Engineer: The binder covers a largely helical patch of a LuxR family transcriptional regulator, where leucines lie among charged side chains.

The target sequence is MRVVIAEDQVLLRDGLVRLVEGAGHRVVAAVGDARQLVAAVNAGRPDLVLTDVRMPPDNTDDGARAALLLRQRVPGLAVVVLTQGVDAPTAARLADGRADAFGYLLKDRVLDTDTFVAQLEAVAAGGTVIDDAVGDGVRREDHRLDALTEREREVLGRLASGRSNPGIAADLVISRRTVDAHLRSIFAKLAFDVGEDDNQRVLAVLRWLAGASGPGP

The starting minibinder, 70 residues long, is SREEEIRDVVERLRKYMPDEELLEKIEAIMRRDPMFFNGAAKLAGYLEKGERSGPAYVKYVMIIQKAQSQ

This is the structural model for those sequences.
């Protein structure tokens, strides 16, 4: 896949380029600020943007916001945002306007390089990958996961692991239409607001992570 | 033992690290963070083989930067 990397720290930026290219992908640009990110996406037409949440000029969430706006303009653009720590308000804001092909990961996850590359590939394939630590910051103390059927839980669990709808269909040996029907039922049962329809995928993953933080196997 | 594993990784990294203060910080992080320990152990293996591939380079940069931030 063709990748644009936006990272303001020079050594880490070079490391990310080497990691992504060593995995068999192509870095078409590597930039250090949000304005250069916009220019690089327009010129390079990447499949995926990998960006830090905070970059110049303002060092707030400019990098992530620029990438999300570009995803709305560029059909099929996948976005992965790296964050230094859990910020549930920022994760929720970035989730608004996204349906799929979105990742929100702790920057420390890059240290597990094989898993990180696999997560980039999953998001580029249309998946949703939200770091477990982000799920702890999104506090939803309801039991709406109990309303899901066993099959719906299987579908939601794979969605939360970063599988795309075609990938879920392949994993469960069902049609893509059947996956879509399950996802529609899941979103209805999780009672998403009508005004949040285009973010339902990310919100479903966040609720799964919040529900899965209880006693596990 | 876990303590022996940590000390082994510290000794293997020693000749590749800028200074002892940084190495002490790396050791402290390894004691409290299993993912950091696993990354450091893999980095030691890469460095000993002379491999400077993307994974080795990223692990080196991230480990140094995390230790420097302590």

How do they meet?

Analyst: All structures and binding effects here are computed predictions, not measurements. The binder's fourth helix lies across two target stretches, Gln9 to Leu19 and Asp108 to Thr113. Its third helix adds Met35 and Phe36, against target Asp108 and Leu111 respectively. Each variant is compared with the incumbent, the best design so far.

Engineer: What do the binder replacements V58W and M62R do?

Analyst: The variant scores far below the start. On the fourth helix, Val58 rests against target Gly15, Leu19 and Thr113, while Met62 reaches Leu12, Asp108, Val110 and Leu111. No reliable binding arrangement emerges afterward. Tryptophan's bulk, arginine's charge or both may suit this mostly nonpolar surface poorly.

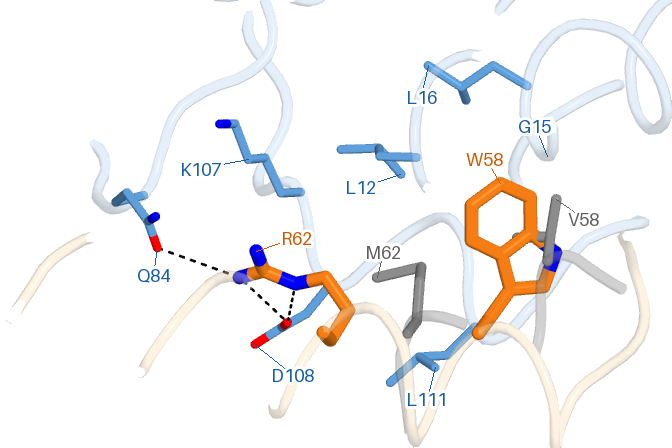
V58W and M62R near target Leu12, Gly15 and Leu111, with old side chains gray, new ones orange and target residues blue. These views use one predicted model apiece and draw its polar contacts as dashes; the text follows the consensus of the predictions, so the two can differ.

Engineer: And K59R?

Analyst: It is predicted to bind much worse. Binder Lys59 lies against target Leu111 and Thr113, hydrogen bonding to the former's backbone and to the latter. Arginine keeps the charge, yet the binder's placement becomes uncertain, so its broader tip may fit badly.

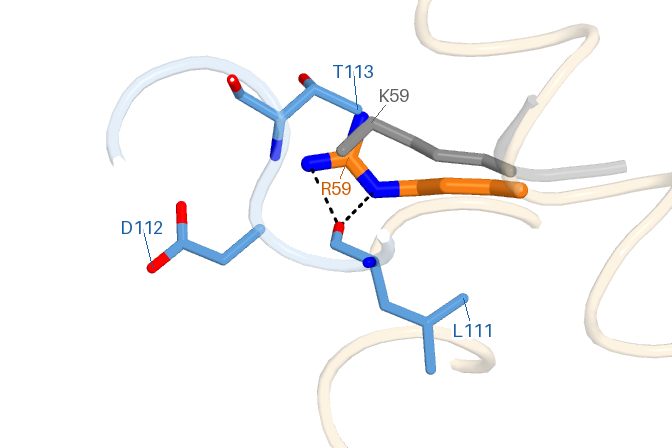
K59R beside target Leu111, Asp112 and Thr113.

Engineer: What about Y57K with I63W?

Analyst: The pair underperforms heavily in silico. Binder Tyr57 hydrogen bonds to target Asp14 and lies along Gly15 and Arg18, while binder Ile63 touches target Leu111. With no dependable complex for the variant, either the lost ring at 57 or the added bulk at 63 could be responsible.

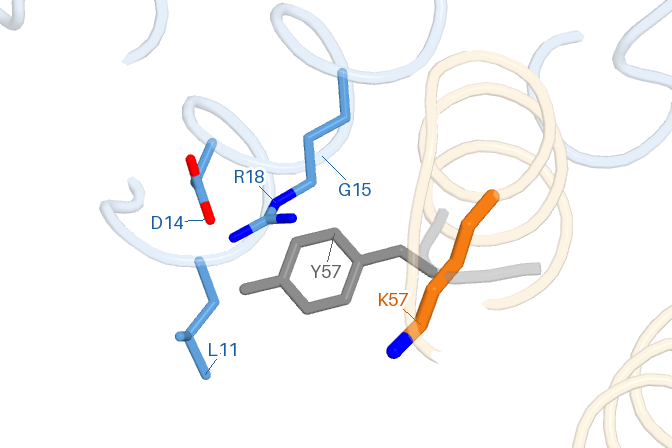
Y57K laid onto the incumbent's pose, near target Asp14, Gly15 and Arg18.

Engineer: How do M35L and K59L fare?

Analyst: They score far above the start, and both carry forward. Where Met35 meets only target Asp108, Leu35 also reaches Arg109, Leu111 and Asp112. Leu59 gives up lysine's hydrogen bonds but stays against target Leu111 and Thr113. Some packing by binder residues 58, 62 and 63 is lost. Nonpolar cover around Leu111 plausibly outweighs those losses, though neither replacement can take the credit alone.

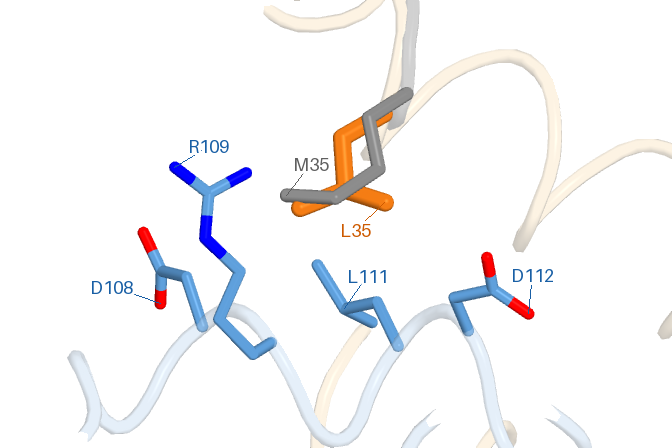
M35L beside target Asp108, Arg109, Leu111 and Asp112.

Engineer: What comes of Y57N with L59R?

Analyst: This variant falls far below the new incumbent. It removes the ring lying along target Asp14, Gly15 and Arg18 and the leucine against Leu111 and Thr113, leaving no clear binding mode. Arginine at 59 has already fared poorly alone, so asparagine's share is unknown.

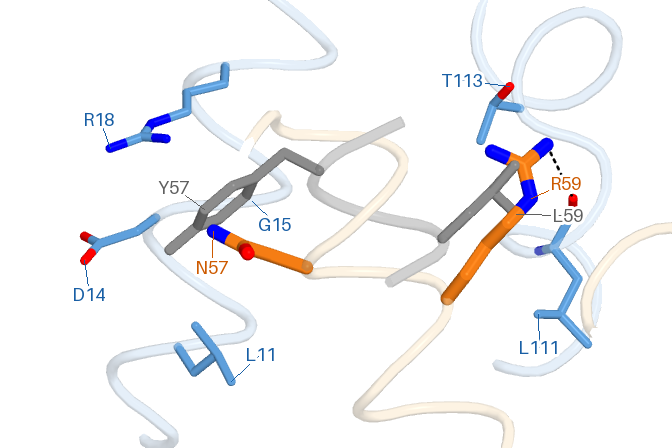
Y57N and L59R with target Asp14, Arg18, Leu111 and Thr113.

Engineer: And E5R?

Analyst: It outperforms the incumbent in silico and is kept. Position 5 is on the binder's first helix, where neither glutamate nor arginine touches the target consistently. The charge reverses, but the contacts do not explain the gain.

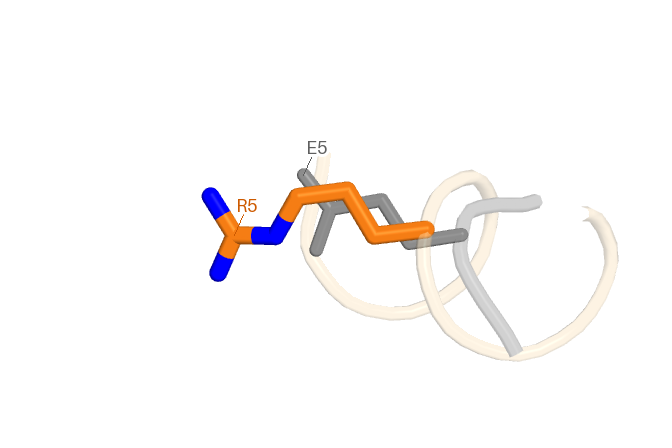
E5R, with no target residue close enough to be drawn.

Engineer: What happens with L35R and K66H?

Analyst: Predicted binding is much worse. The replacements remove Leu35, nestled by target Leu111 and its neighbors, and Lys66, which forms a salt bridge with target Asp108. The new complex is unresolved. Histidine, shorter and mostly neutral, is probably a poor partner for aspartate, although arginine may also do harm.

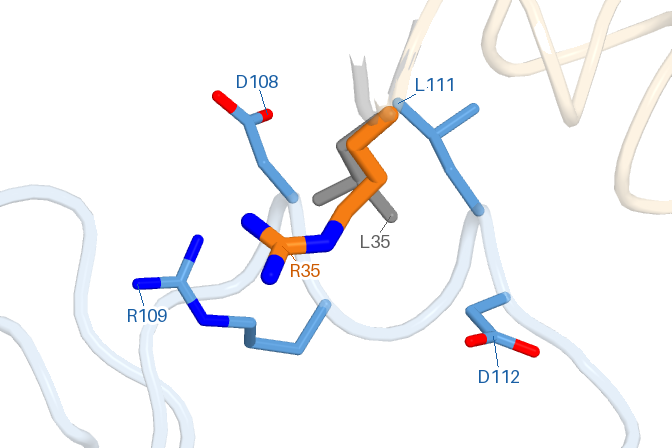
L35R near target Asp108, Arg109, Leu111 and Asp112.

Engineer: How about L35Y, G39A, P55A and Y57F together?

Analyst: They score far below the incumbent. Beforehand, binder Leu35 sits against target Leu111, Gly39 grazes that same residue, Pro55 meets target Leu19 and Thr113, and Tyr57 lies along target Asp14, Gly15 and Arg18. The variant cannot be placed reliably. Crowding at 35 or 39 is possible, as is a cost for losing proline's ring or tyrosine's hydroxyl.

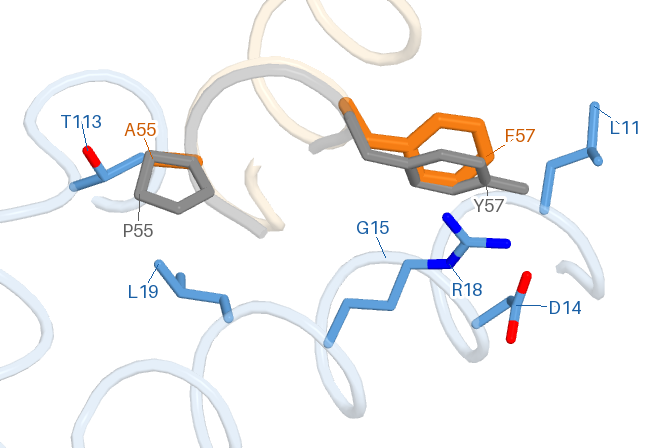
Y57F and P55A near target Asp14, Arg18, Leu19 and Thr113.

Engineer: And R2L, M17I, E51D and V58I?

Analyst: That variant is predicted to bind better, and all four replacements join the incumbent. Binder positions 2, in the first helix, and 17 and 51, in loops, make no lasting target contact before or after. Ile58 keeps valine's contacts with target Gly15, Leu19 and Val110 and adds Leu12 and Leu16, while a salt bridge from binder Lys42 to target Asp114 disappears. The extra carbon may fill a nonpolar hollow, but this variant does not isolate it.

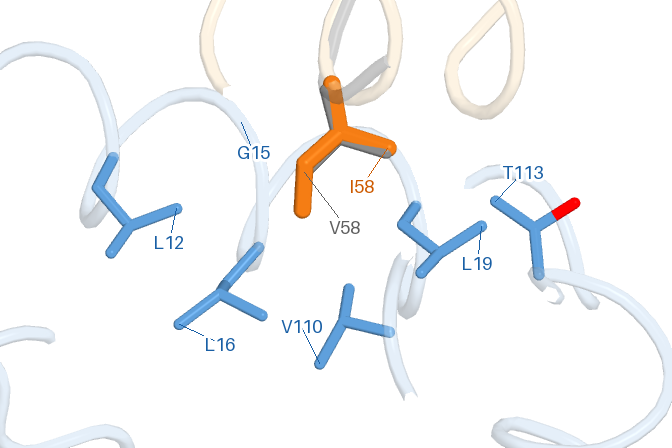
V58I among target Leu12, Gly15, Leu16, Leu19 and Val110.

Engineer: What do F36V, G54W, P55F and I58Y give?

Analyst: They underperform by a wide margin in silico. Binder Phe36, which leans on target Leu111, shrinks. Binder Gly54, Pro55 and Ile58, all at or near target Leu19, become large aromatics. No trustworthy arrangement results, perhaps because the rings hold the fourth helix off the surface.

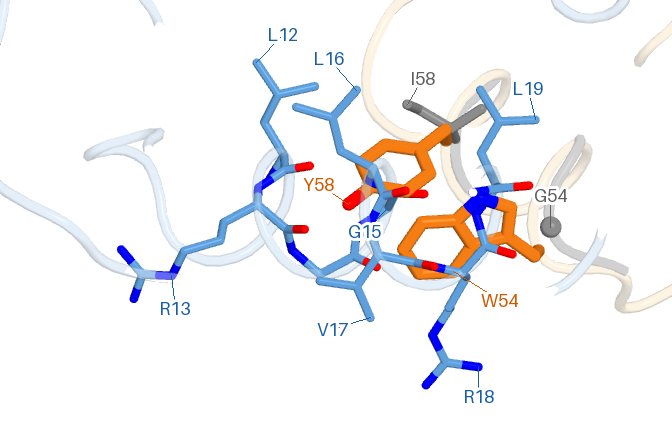
I58Y and G54W laid onto the incumbent's pose, near target Gly15, Arg18 and Leu19.

Engineer: What about L35A, G39N, I58E and M62V?

Analyst: The set scores far below the incumbent, and its binding geometry is uncertain. It shortens binder Leu35 and Met62, both against target Leu111, and enlarges nearby binder Gly39. It also puts a charge where Ile58 meets target Leu12, Leu16 and Leu19. Burying glutamate is probably costly, but the effects cannot be separated.

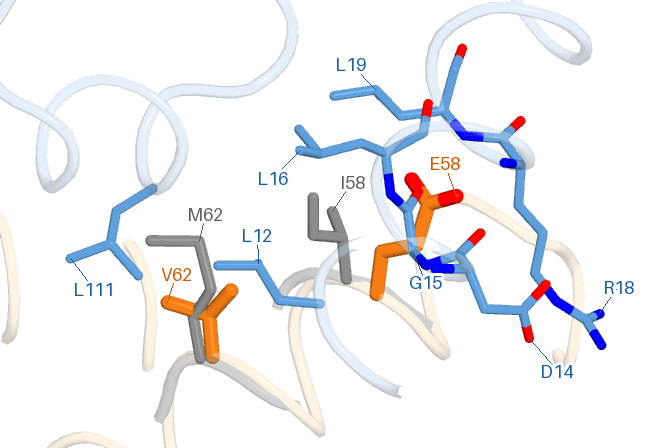
I58E and M62V laid onto the incumbent's pose, near target Leu12, Leu16, Leu19 and Leu111.

Engineer: And L35R, P55D, Y57F and I58W?

Analyst: These are predicted to bind far worse. Charges replace Leu35, by target Leu111, and Pro55, by target Leu19. Phenylalanine lacks the hydroxyl for Tyr57's hydrogen bond to target Asp14, and tryptophan may overfill Ile58's space. Without a credible complex, any of them could be to blame.

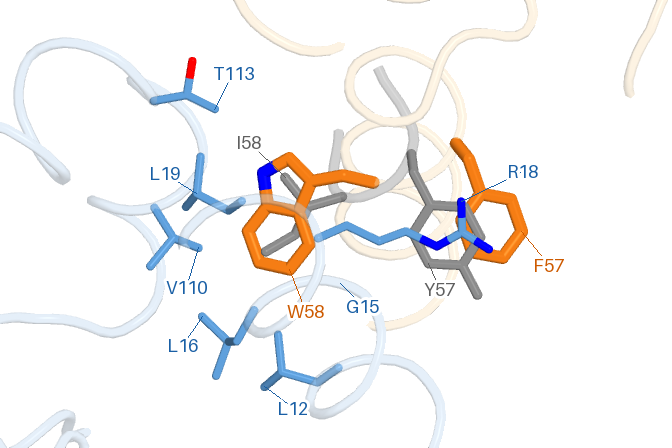
I58W and Y57F near target Leu12, Gly15, Arg18 and Leu19.

Engineer: How does I58V with I63M compare?

Analyst: It scores far below the incumbent. Val58 retains target Gly15 and Val110 but loses Leu12, Leu16 and Leu19, although binder Val61 picks up Leu12. Position 63 only brushes target Leu111 with either side chain, which points to lost packing at 58 as the likelier cause.

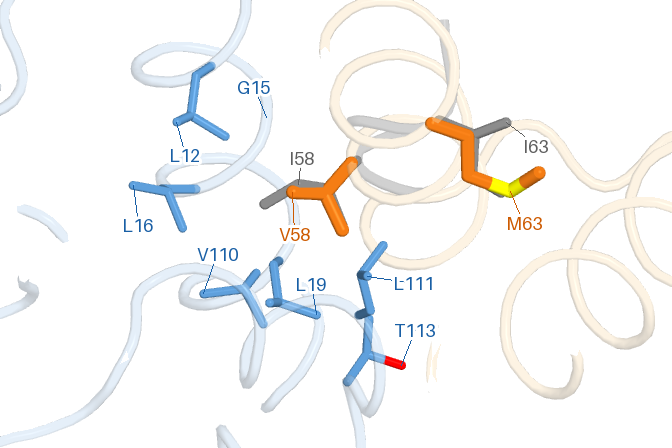
I58V and I63M with target Leu12, Leu16, Leu19 and Leu111.

Engineer: What about Y16F, L35M, Y46D and I58V?

Analyst: This variant also underperforms greatly in silico. Val58 sheds the same target leucines, and binder Val61 again gains Leu12. Met35 misses target Asp112, and binder Phe36 leaves target Leu111. Binder positions 16 and 46, in the first and third helices, have no persistent target contact either way. The pattern supports isoleucine at 58, though the other replacements may contribute.

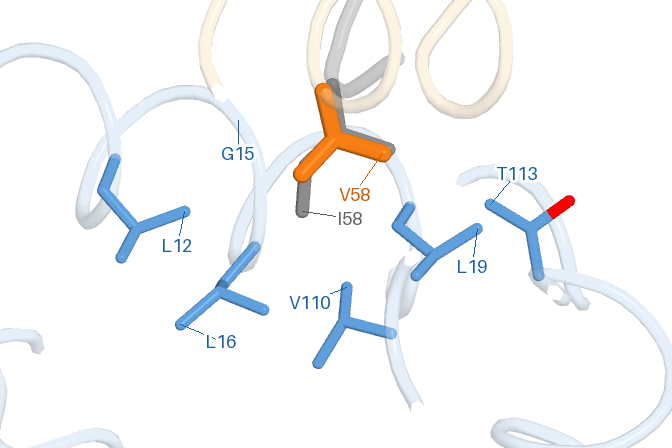
I58V among target Leu12, Gly15, Leu16, Leu19 and Val110.

Engineer: And L59V alone?

Analyst: It is predicted to bind worse. Leucine presses against target Leu111 and Thr113, whereas valine only skims them. Binder Ile63 gains contact with Leu111 as binder Phe36 loses it. Nonpolar character seems insufficient here without enough reach.

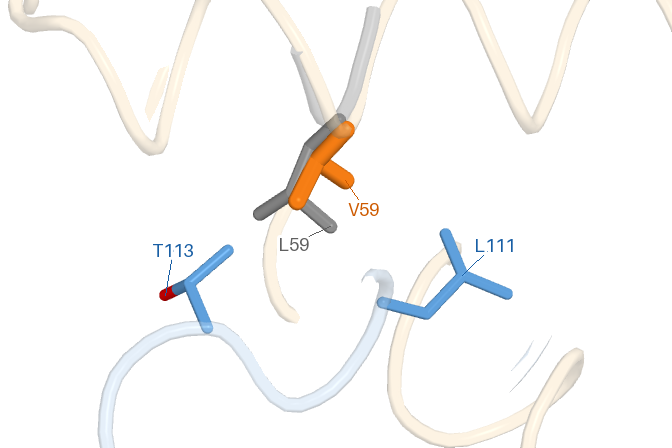
L59V beside target Leu111 and Thr113.

Engineer: What does I58S do?

Analyst: It scores far below the incumbent. Ile58 spans target Leu12, Gly15, Leu16, Leu19 and Val110, and with serine the binder finds no convincing position. A small polar side chain presumably leaves that hollow unfilled. As a lone replacement, it shows that position 58 matters in its own right.

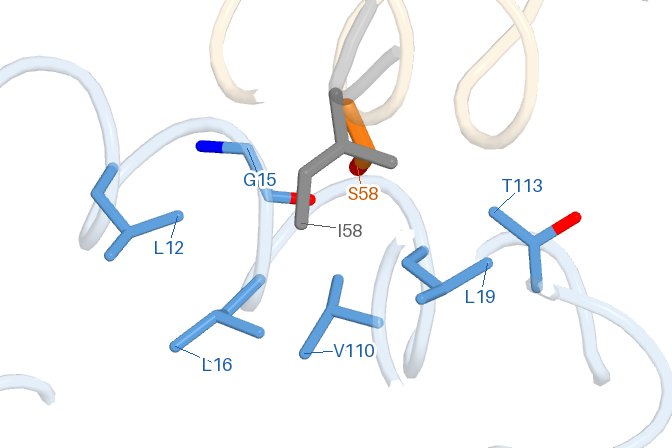
I58S among target Leu12, Gly15, Leu16, Leu19 and Val110.

Engineer: How does L35S fare?

Analyst: It underperforms sharply in silico. Leucine's contacts with target Asp108, Arg109, Leu111 and Asp112 dwindle to a faint touch on Leu111. The third helix appears to need a sizeable nonpolar side chain here, which can lie against the carbon portions of even charged residues.

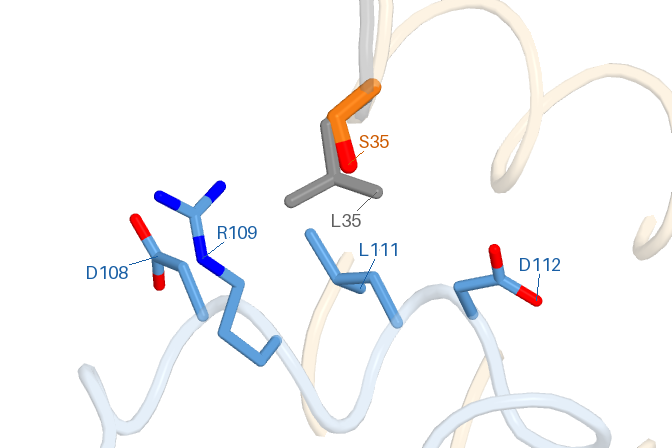
L35S beside target Asp108, Arg109, Leu111 and Asp112.

Engineer: And L59D?

Analyst: Predicted binding is far worse. Leucine's fit against target Leu111 and Thr113 gives way to an undetermined arrangement. Aspartate is short and costly to strip of water, so it probably covers that surface poorly.

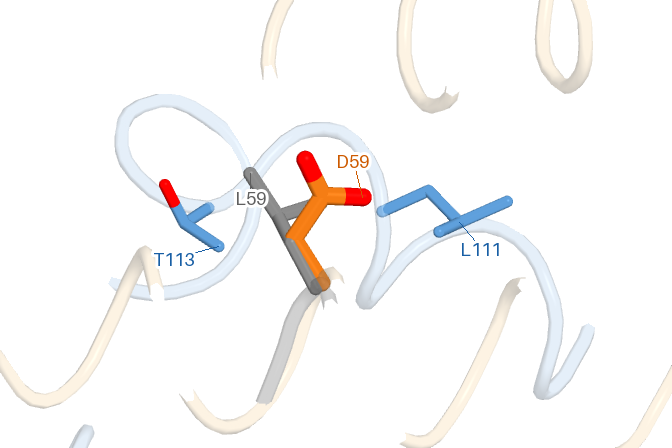
L59D beside target Leu111 and Thr113.

Engineer: Which design comes out best overall?

Analyst: The one carrying R2L, E5R, M17I, M35L, E51D, V58I and K59L. It scores far above the start, and its interface is predicted with confidence.

Its sequence is SLEERIRDVVERLRKYIPDEELLEKIEAIMRRDPLFFNGAAKLAGYLEKGDRSGPAYILYVMIIQKAQSQ

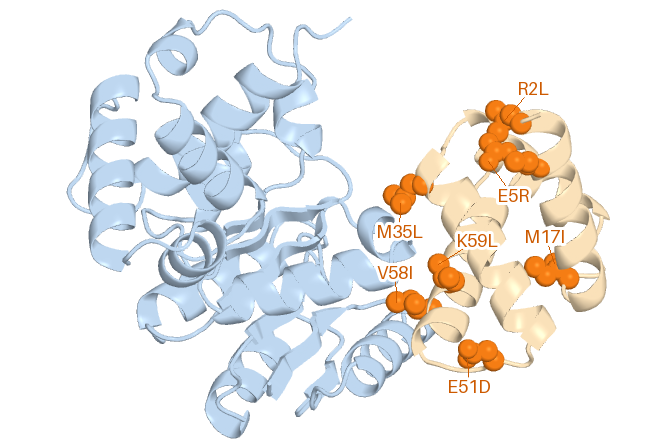
The whole final complex, with the target pale blue, the binder pale orange and side chains that differ from the start as orange spheres.

Engineer: So what does this target want from a binder?

Analyst: The predictions favor nonpolar side chains of closely matched size: isoleucine at binder 58, over target Gly15 and among Leu12, Leu16, Leu19 and Val110, and leucines at binder 35 and 59, around target Leu111. Binder Phe36, Pro55, Val61 and Met62 extend the packing, while Tyr57 hydrogen bonds to target Asp14 and Lys66 pairs with target Asp108. None of these supporting residues is varied alone, so their individual worth is less certain.

The predictions disfavor serine at 35 or 58, and valine, aspartate or arginine at 59. Aromatics, glutamate or valine at 58, and arginine at 35, also look best avoided, though that evidence comes only from combined replacements.